User: What is the target, and where does the binder sit?

Advisor: The target is an ArnR1-like winged helix-turn-helix domain-containing protein from unclassified Candidatus Bathyarchaeota, possibly just one domain of it. The site spans its basic N-terminal segment and helical surfaces that mix hydrophobic and charged side chains. All structures and binding changes here come from computational prediction rather than experiment.

User: The target sequence is: MPRARKGVVQIRFEILEYLYYDPTPQPRTHVWRKATTLSYDDFLKHLEYLIDKGLMTEDDDGNTVISPEGREVFNKLRQVLPSIL

The starting 94-residue minibinder is: SSEVEAILSAGGLLTEEDLRRIKVIYGRMHRELKQKAANALADLRASMEAAGETGARAERILDIIAEYMRDDAADRKQFLDEHIRELEARLASQ

Predicted starting complex, target first:
């Protein structure tokens, strides 16, 4: 029997939410452990999506931070998320 | 879905009728998700316009959120389709 699972919007929202409220640059593995319950491979797909869209950045040392556009998208997602969950 | 769980936990073997009912439920769920996403995007656009948020930047934000929602709907549909295939295999093996 399949179990209920979070949709893509909820997963990406929770990653952005974590980075929004803890903007200190931090390793991707810390973000993975704190913001998700995903396998690391599944997490990386969402992380790479967020970086590709410019919603977060990662420096040469692997430290991640939410971008200004990521903050705006997070705020807009907060407006719509109750309607689609 | 509780509706699907009820069908599957009723006991006995999976029937062709059970599978047909589950496909109908999953089809409805997918259509409702797409409608909810469309409504939410329309509401967001209206809210942004009322606040004076228009132009290229606003459209980019809206495009990103629309893509999130399309990816979410596609991912949920793939999950439902996979479950249908599992049930089809179970029915064939009974």
């Amino acid at each position: 029997m399949p179990r209920a699972r979070k949709g893509v919007v909820q997963i990406r929202f929770e990653i952005l939410e974590y980075l929004y409220y803890d903007p200190t640059p931090q390793p991707r593995t810390h973000v993975w452990r704190k913001a998700t319950t995903l396998s690391y491979d599944d997490f990386l797909k969402h992380l790479e999506y967020l970086i590709d869209k410019g919603l977060m950045t990662e420096d040469d040392d692997g430290n991640t931070v939410i971008s200004p556009e990521g903050r705006e998208v997070f705020n807009k997602l907060r407006q719509v998320l109750p309607s689609i969950l | 879905s509780s509706e699907v769980e009820a069908i599957l936990s009723a006991g006995g073997l999976l029937t062709e009728e059970d599978l047909r009912r589950i496909k109908v439920i999953y089809g409805r769920m997918h259509r409702e998700l797409k409608q909810k996403a469309a409504n939410a995007l329309a509401d967001l656009r209206a809210s942004m316009e009322a606040a004076g948020e228009t132009g290229a930047r606003a459209e980019r934000i809206l495009d990103i959120i629309a893509e999130y929602m399309r990816d979410d709907a596609a991912d949920r549909k793939q999950f439902l389709d996979e479950h249908i295939r599992e049930l089809e295999a179970r029915l064939a093996s009974q």

Each trial is compared with the working design, the best variant so far. What does the binder swap p.Ile61Tyr do?

Advisor: Predicted binding is about the same. On binder helix 3, Ile61 rests against target Glu72, and tyrosine also reaches target Glu69 and Lys76. The broader contact brings no evident benefit, so isoleucine stays.

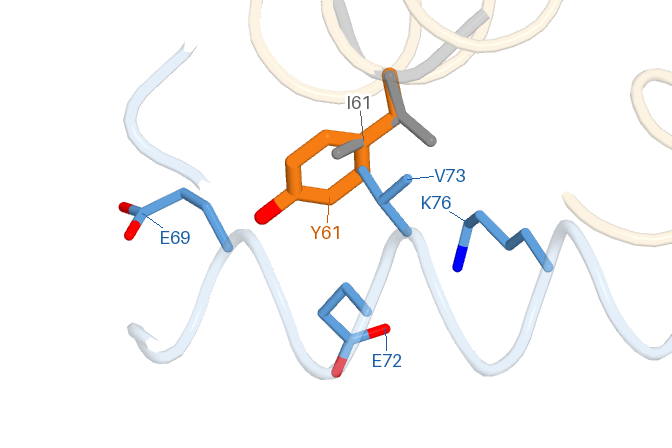
The swap p.Ile61Tyr, with the old side chain gray, the new one orange, and target Glu69, Glu72, Val73 and Lys76 blue. In every panel, a dashed line is a polar contact in that particular model; the text counts only contacts that most of the models share.

User: What about p.Arg57Met?

Advisor: The modelled interface holds steady. Arg57, on helix 3, only grazes target Glu72, while methionine leans against target Glu69. The positive charge seems dispensable here, but the swap is not kept.

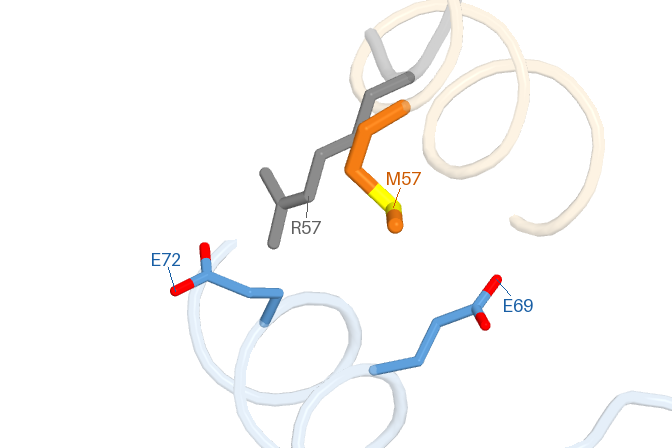
The swap p.Arg57Met near target Glu69 and Glu72.

User: And p.Phe79Gln?

Advisor: Predicted binding hardly moves. The helix 3 phenylalanine lies against target Pro2 and Arg5, whereas glutamine keeps only Arg5. The ring's contact with proline appears to matter little, and the working design is unchanged.

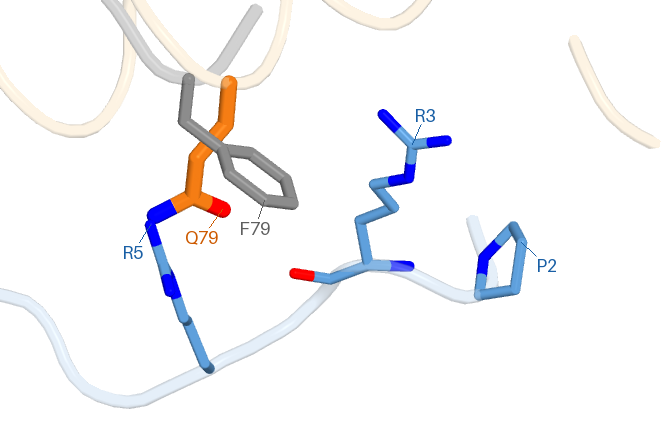
The swap p.Phe79Gln beside target Pro2, Arg3 and Arg5.

User: How does p.Leu44Glu fare?

Advisor: It is predicted to diminish binding. Leu44, on helix 2, nestles against target Lys76 and Val80. Glutamate forms a salt bridge with Lys76 but lets go of Val80, as does binder Ala40. The new charge pair probably cannot repay the lost hydrophobic contact, so leucine stays.

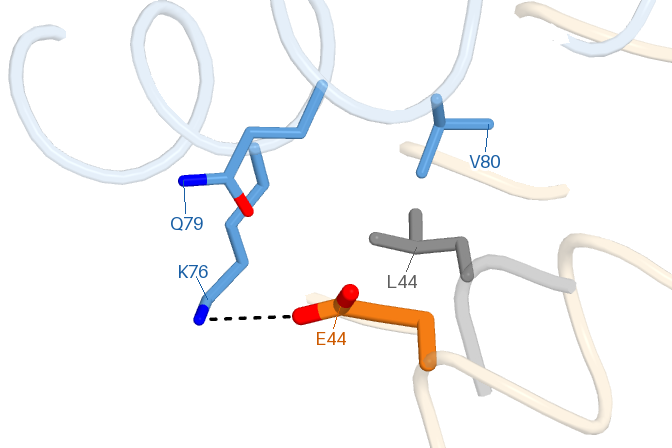
The swap p.Leu44Glu with target Lys76, Gln79 and Val80.

User: What happens with p.Glu5Gln + p.Phe79Val?

Advisor: Predicted binding is similar, and neither swap is kept. Position 5, on helix 1, touches target Met1 with either side chain. Val79 retains target Pro2 but loses Arg5. Binder Asp75 also loses its salt bridge to that arginine, while replacing binder Asp72 as hydrogen-bond partner to the target Val8 backbone.

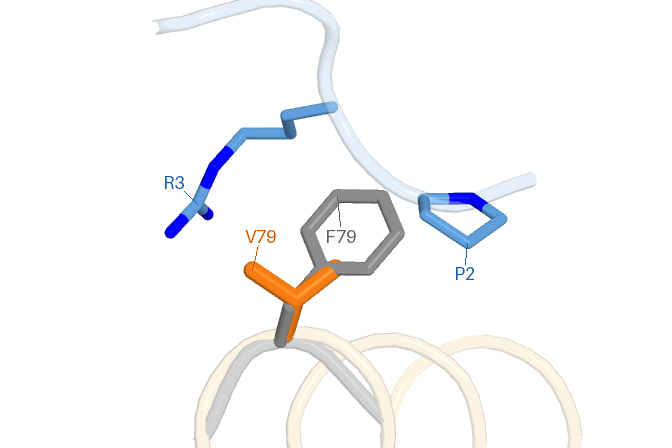
The swap p.Phe79Val near target Pro2 and Arg3, with the old binder overlaid on the new pose.

User: And p.Ala40Asp + p.Arg76Glu?

Advisor: The modelled interface deteriorates, so both are dropped. Ala40, on helix 2, sits against target Val80, which aspartate scarcely meets. On helix 3, Arg76 brushes target Gly7 and Leu85, while glutamate brushes target Arg5. A carboxylate beside hydrophobic Val80 may be unfavorable, but this trial cannot separate the swaps.

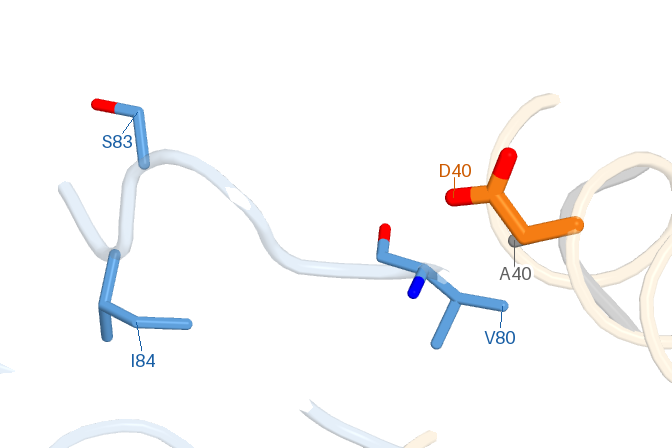
The swap p.Ala40Asp with target Val80, Ser83 and Ile84.

User: What does p.Ser47Lys do?

Advisor: It leaves predicted binding essentially level. Serine and lysine at this helix 2 position both make only glancing contact with target Gln79, so the added length and charge find no firm partner. Serine stays.

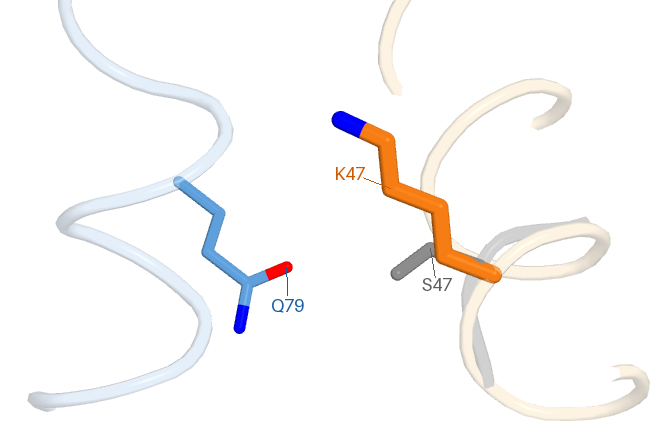
The swap p.Ser47Lys beside target Gln79.

User: How about p.Phe79Asp?

Advisor: No clear change in binding is predicted. Aspartate gives up the ring's contacts with target Pro2 and Arg5, merely skimming the latter, and binder Asp75 loses its salt bridge to Arg5. An acid near this basic segment does not automatically pair with it. Phenylalanine remains.

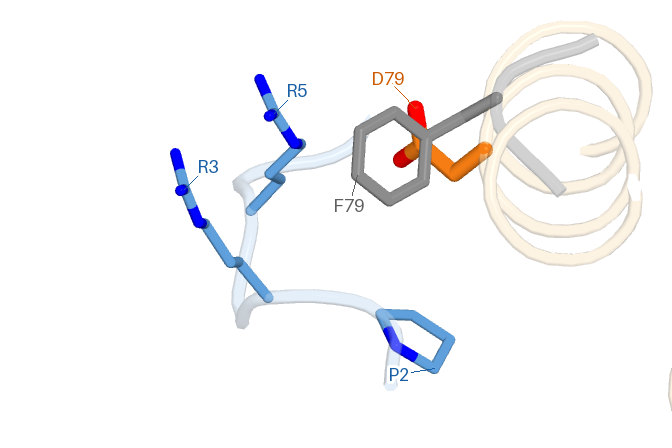
The swap p.Phe79Asp near target Pro2, Arg3 and Arg5.

User: And p.Tyr26Leu?

Advisor: The modelled interface is comparable. Tyr26, on helix 2, hardly reaches target Pro2, and leucine has no consistent target contact. The position looks peripheral, and the starting sequence remains the working design.

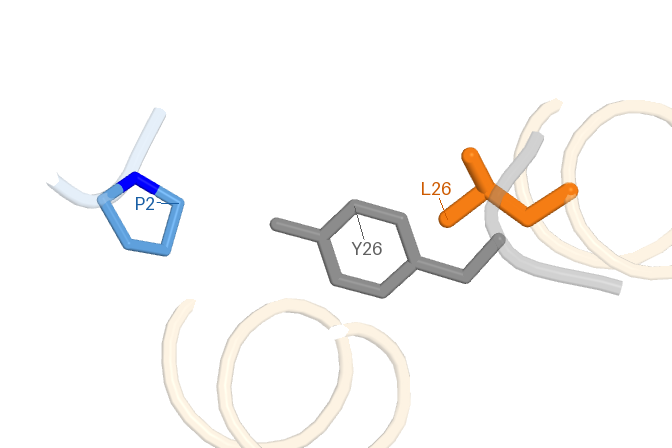
The swap p.Tyr26Leu near target Pro2.

User: What comes of p.Ala37Phe?

Advisor: It is predicted to boost binding greatly. Ala37, on helix 2, scarcely reaches target Ile84, whereas phenylalanine settles against it, plausibly filling space beside this hydrophobic side chain. Elsewhere, binder Glu67 gains a hydrogen bond to target Tyr49, and binder Asp71 rests against target Arg12, while binder Ala40 and Met69 leave target Val80. That hydrogen bond also appears in earlier neutral trials, making the ring the likelier explanation. Phe37 joins the working design.

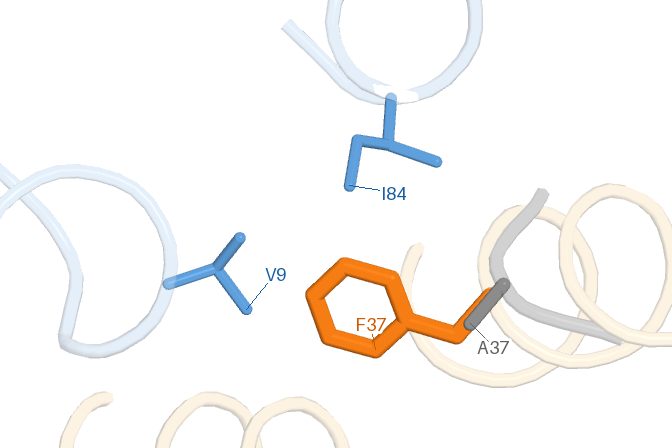
The swap p.Ala37Phe with target Val9 and Ile84.

User: How does p.Ile65Val fare?

Advisor: Predicted binding is stronger, and Val65 is carried forward. On helix 3, isoleucine contacts target Lys76 and Leu77, while valine keeps only Leu77. Binder Ile61 also loses target Val73. A smaller branched side chain might let the helix sit more comfortably, but the contacts alone do not explain the gain.

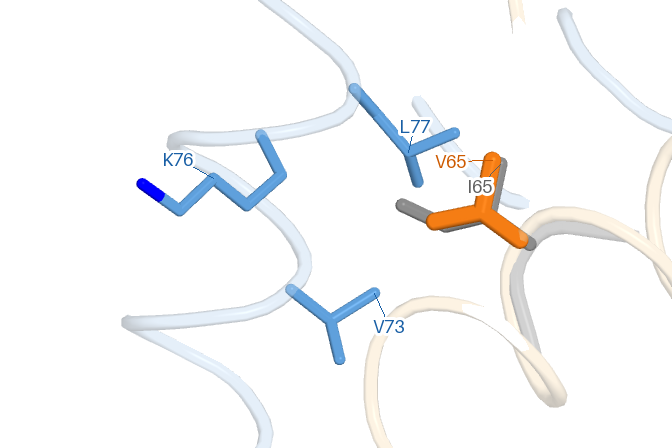
The swap p.Ile65Val among target Val73, Lys76 and Leu77.

User: What about p.His83Ser?

Advisor: Predicted binding is weaker. His83, on helix 3, lies against target Met1 and Pro2, while serine makes no lasting target contact. It is probably too short to reach the target's N-terminus, so histidine stays.

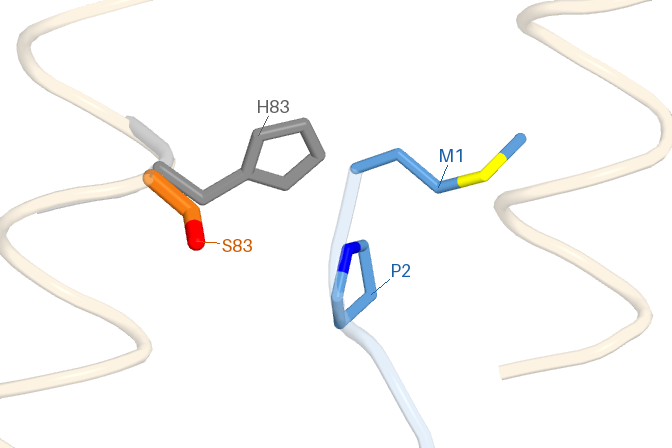
The swap p.His83Ser beside target Met1 and Pro2.

User: And p.Leu44Gln?

Advisor: The modelled interface deteriorates sharply. Glutamine keeps target Lys76 and hydrogen-bonds to target Gln79, but loses Val80. The binder shifts, parting its Glu53 from target Lys76 and its Val65 from target Leu77. Both charged and neutral polar replacements fare poorly, suggesting that position 44 needs a hydrophobic side chain. Leucine is retained.

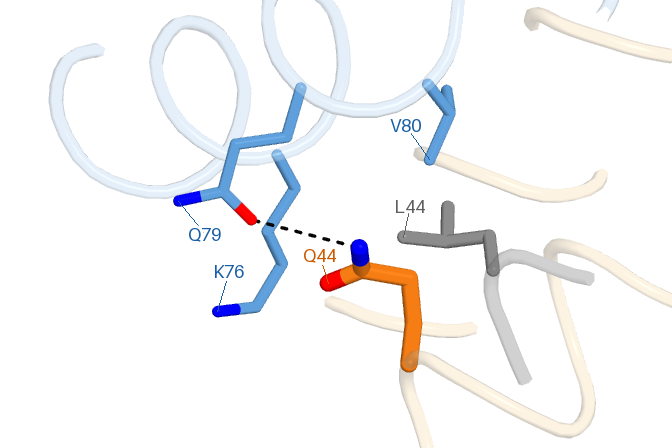
The swap p.Leu44Gln with target Lys76, Gln79 and Val80.

User: What happens with p.Arg57Asn + p.Glu67Asn?

Advisor: Predicted binding is much weaker, and the pair is dropped. In the working design, Arg57 now forms a salt bridge with target Glu72, which asparagine replaces with a hydrogen bond. Glu67, also on helix 3, hydrogen-bonds to target Tyr49 and pairs with target Lys53, whereas the shorter, neutral Asn67 only grazes Tyr49. From this trial alone, either lost charge pair could be responsible.

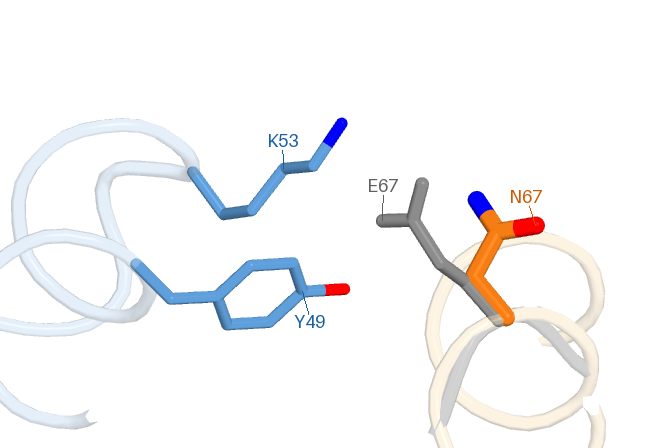
The swap p.Glu67Asn near target Tyr49 and Lys53.

User: How about p.Asp72Ser + p.Phe79His?

Advisor: Together they are predicted to diminish binding greatly, so neither is kept. Asp72, on helix 3, fits against target Gly7, Val8 and Val9 and hydrogen-bonds to the valines' backbone. Serine merely touches Val9. His79 loses target Pro2 and only skims Arg5. Earlier tolerance at position 79 points toward Asp72, though this trial does not isolate it.

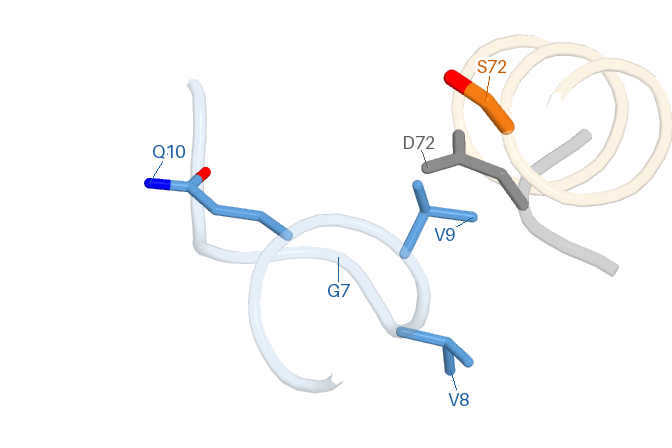
The swap p.Asp72Ser with target Gly7, Val8, Val9 and Gln10.

User: And p.Asp75Phe + p.Phe79Val?

Advisor: The modelled interface deteriorates markedly. Asp75, on helix 3, forms a salt bridge with target Arg5 and touches Val8, while phenylalanine meets target Gly7 instead. Val79 keeps only a faint contact with target Pro2. That salt bridge disappears without cost in earlier trials, so its loss may not be the whole explanation. Neither swap can take sole blame, and both are dropped.

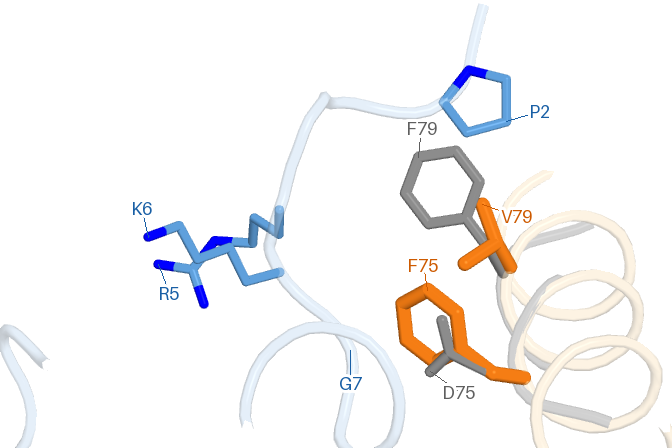
The swaps p.Asp75Phe + p.Phe79Val near target Pro2, Arg5, Lys6 and Gly7, with the old binder overlaid on the new pose.

User: What does p.Asp72Ile do?

Advisor: Predicted binding is far weaker. Isoleucine touches target Val9 but loses Gly7, Val8 and the backbone hydrogen bonds. A carboxylate suits the exposed backbone amides at the start of a helix, which a hydrocarbon side chain cannot satisfy. This lone swap supports an anchoring role for Asp72, which stays.

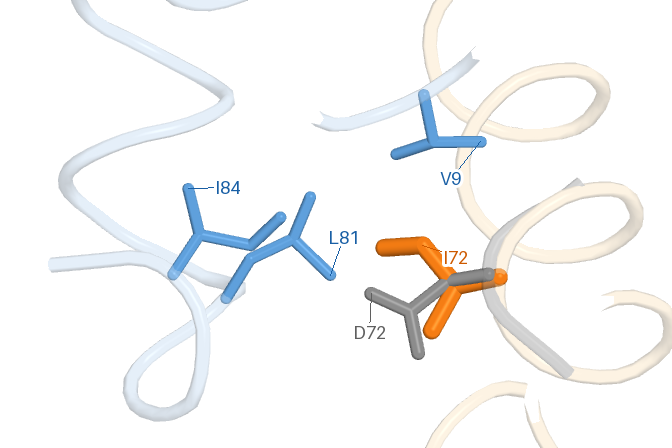
The swap p.Asp72Ile near target Val9, Leu81 and Ile84, with the old binder overlaid on the new pose.

User: What comes of p.Arg57Asn + p.Tyr68Met?

Advisor: The modelled interface improves, and both enter the working design. Asn57 again trades a salt bridge for a hydrogen bond with target Glu72. On helix 3, Met68 keeps tyrosine's contacts with target Arg12, Tyr49 and Leu77 but sheds Val9 and Leu55, while binder Ile61 regains target Val73. Flexible methionine may fit more easily, though neither swap is isolated. Since Asn57 is compatible with a gain, Asn67 becomes the likelier cause of the earlier pair's decline.

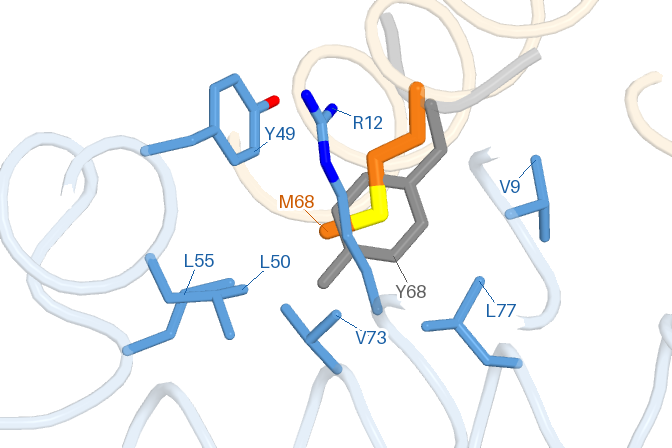
The swap p.Tyr68Met among target Val9, Arg12, Tyr49, Leu55 and Leu77.

User: And p.Phe79Trp?

Advisor: Predicted binding is much the same. Phe79 now contacts target Met1, Pro2 and Arg5. Tryptophan keeps Pro2 and Arg5, while binder Val4 picks up Met1. The larger ring offers no apparent advantage and is not kept.

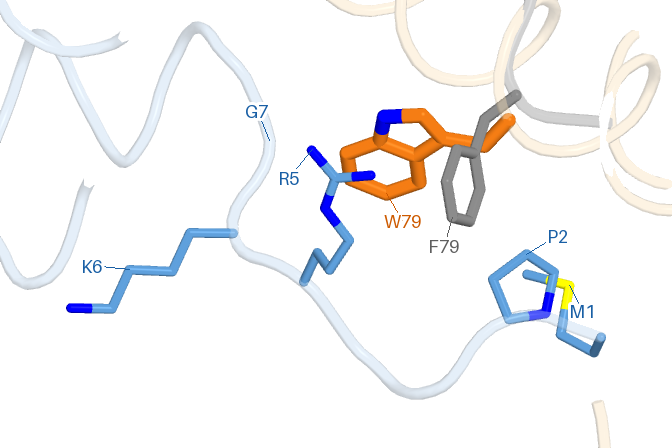
The swap p.Phe79Trp beside target Met1, Pro2, Arg5, Lys6 and Gly7.

User: Which design ranks highest overall?

Advisor: The one carrying p.Ala37Phe + p.Arg57Asn + p.Ile65Val + p.Tyr68Met. Its predicted binding is much stronger than the starting design's, and its interface is modelled with confidence.

Its sequence is: SSEVEAILSAGGLLTEEDLRRIKVIYGRMHRELKQKFANALADLRASMEAAGETGANAERILDIVAEMMRDDAADRKQFLDEHIRELEARLASQ

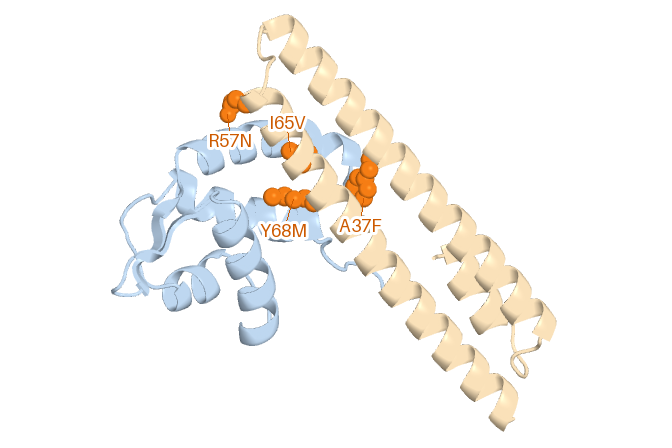
The whole final complex, with the target pale blue, the binder pale orange and side chains that differ from the start as orange spheres.

User: What does this target want from a binder?

Advisor: The predictions favor a hydrophobic center with polar anchors alongside. On binder helix 2, that means a large nonpolar side chain, Phe37, against target Ile84, and Leu44 against target Lys76 and Val80. On helix 3, they favor compact Val65 against target Leu77, with flexible Met68 nearby, though its support comes only in combination with Asn57.

Among the binder's acids, Asp72 has the clearest case, hydrogen-bonding to the backbone of target Val8 and Val9. Paired swaps also suggest keeping Glu67 for target Tyr49 and Lys53, and Asp75 for target Arg5 and Val8. Binder position 83 appears to need enough reach to meet the target's N-terminus, while position 79 tolerates varied single swaps.

The predictions disfavor polar side chains at binder position 44, a hydrophobic replacement for Asp72, shortening His83 and, less certainly, an acid at position 40. Extra contact alone is a poor guide, since some favored variants touch less of the target at the swapped position.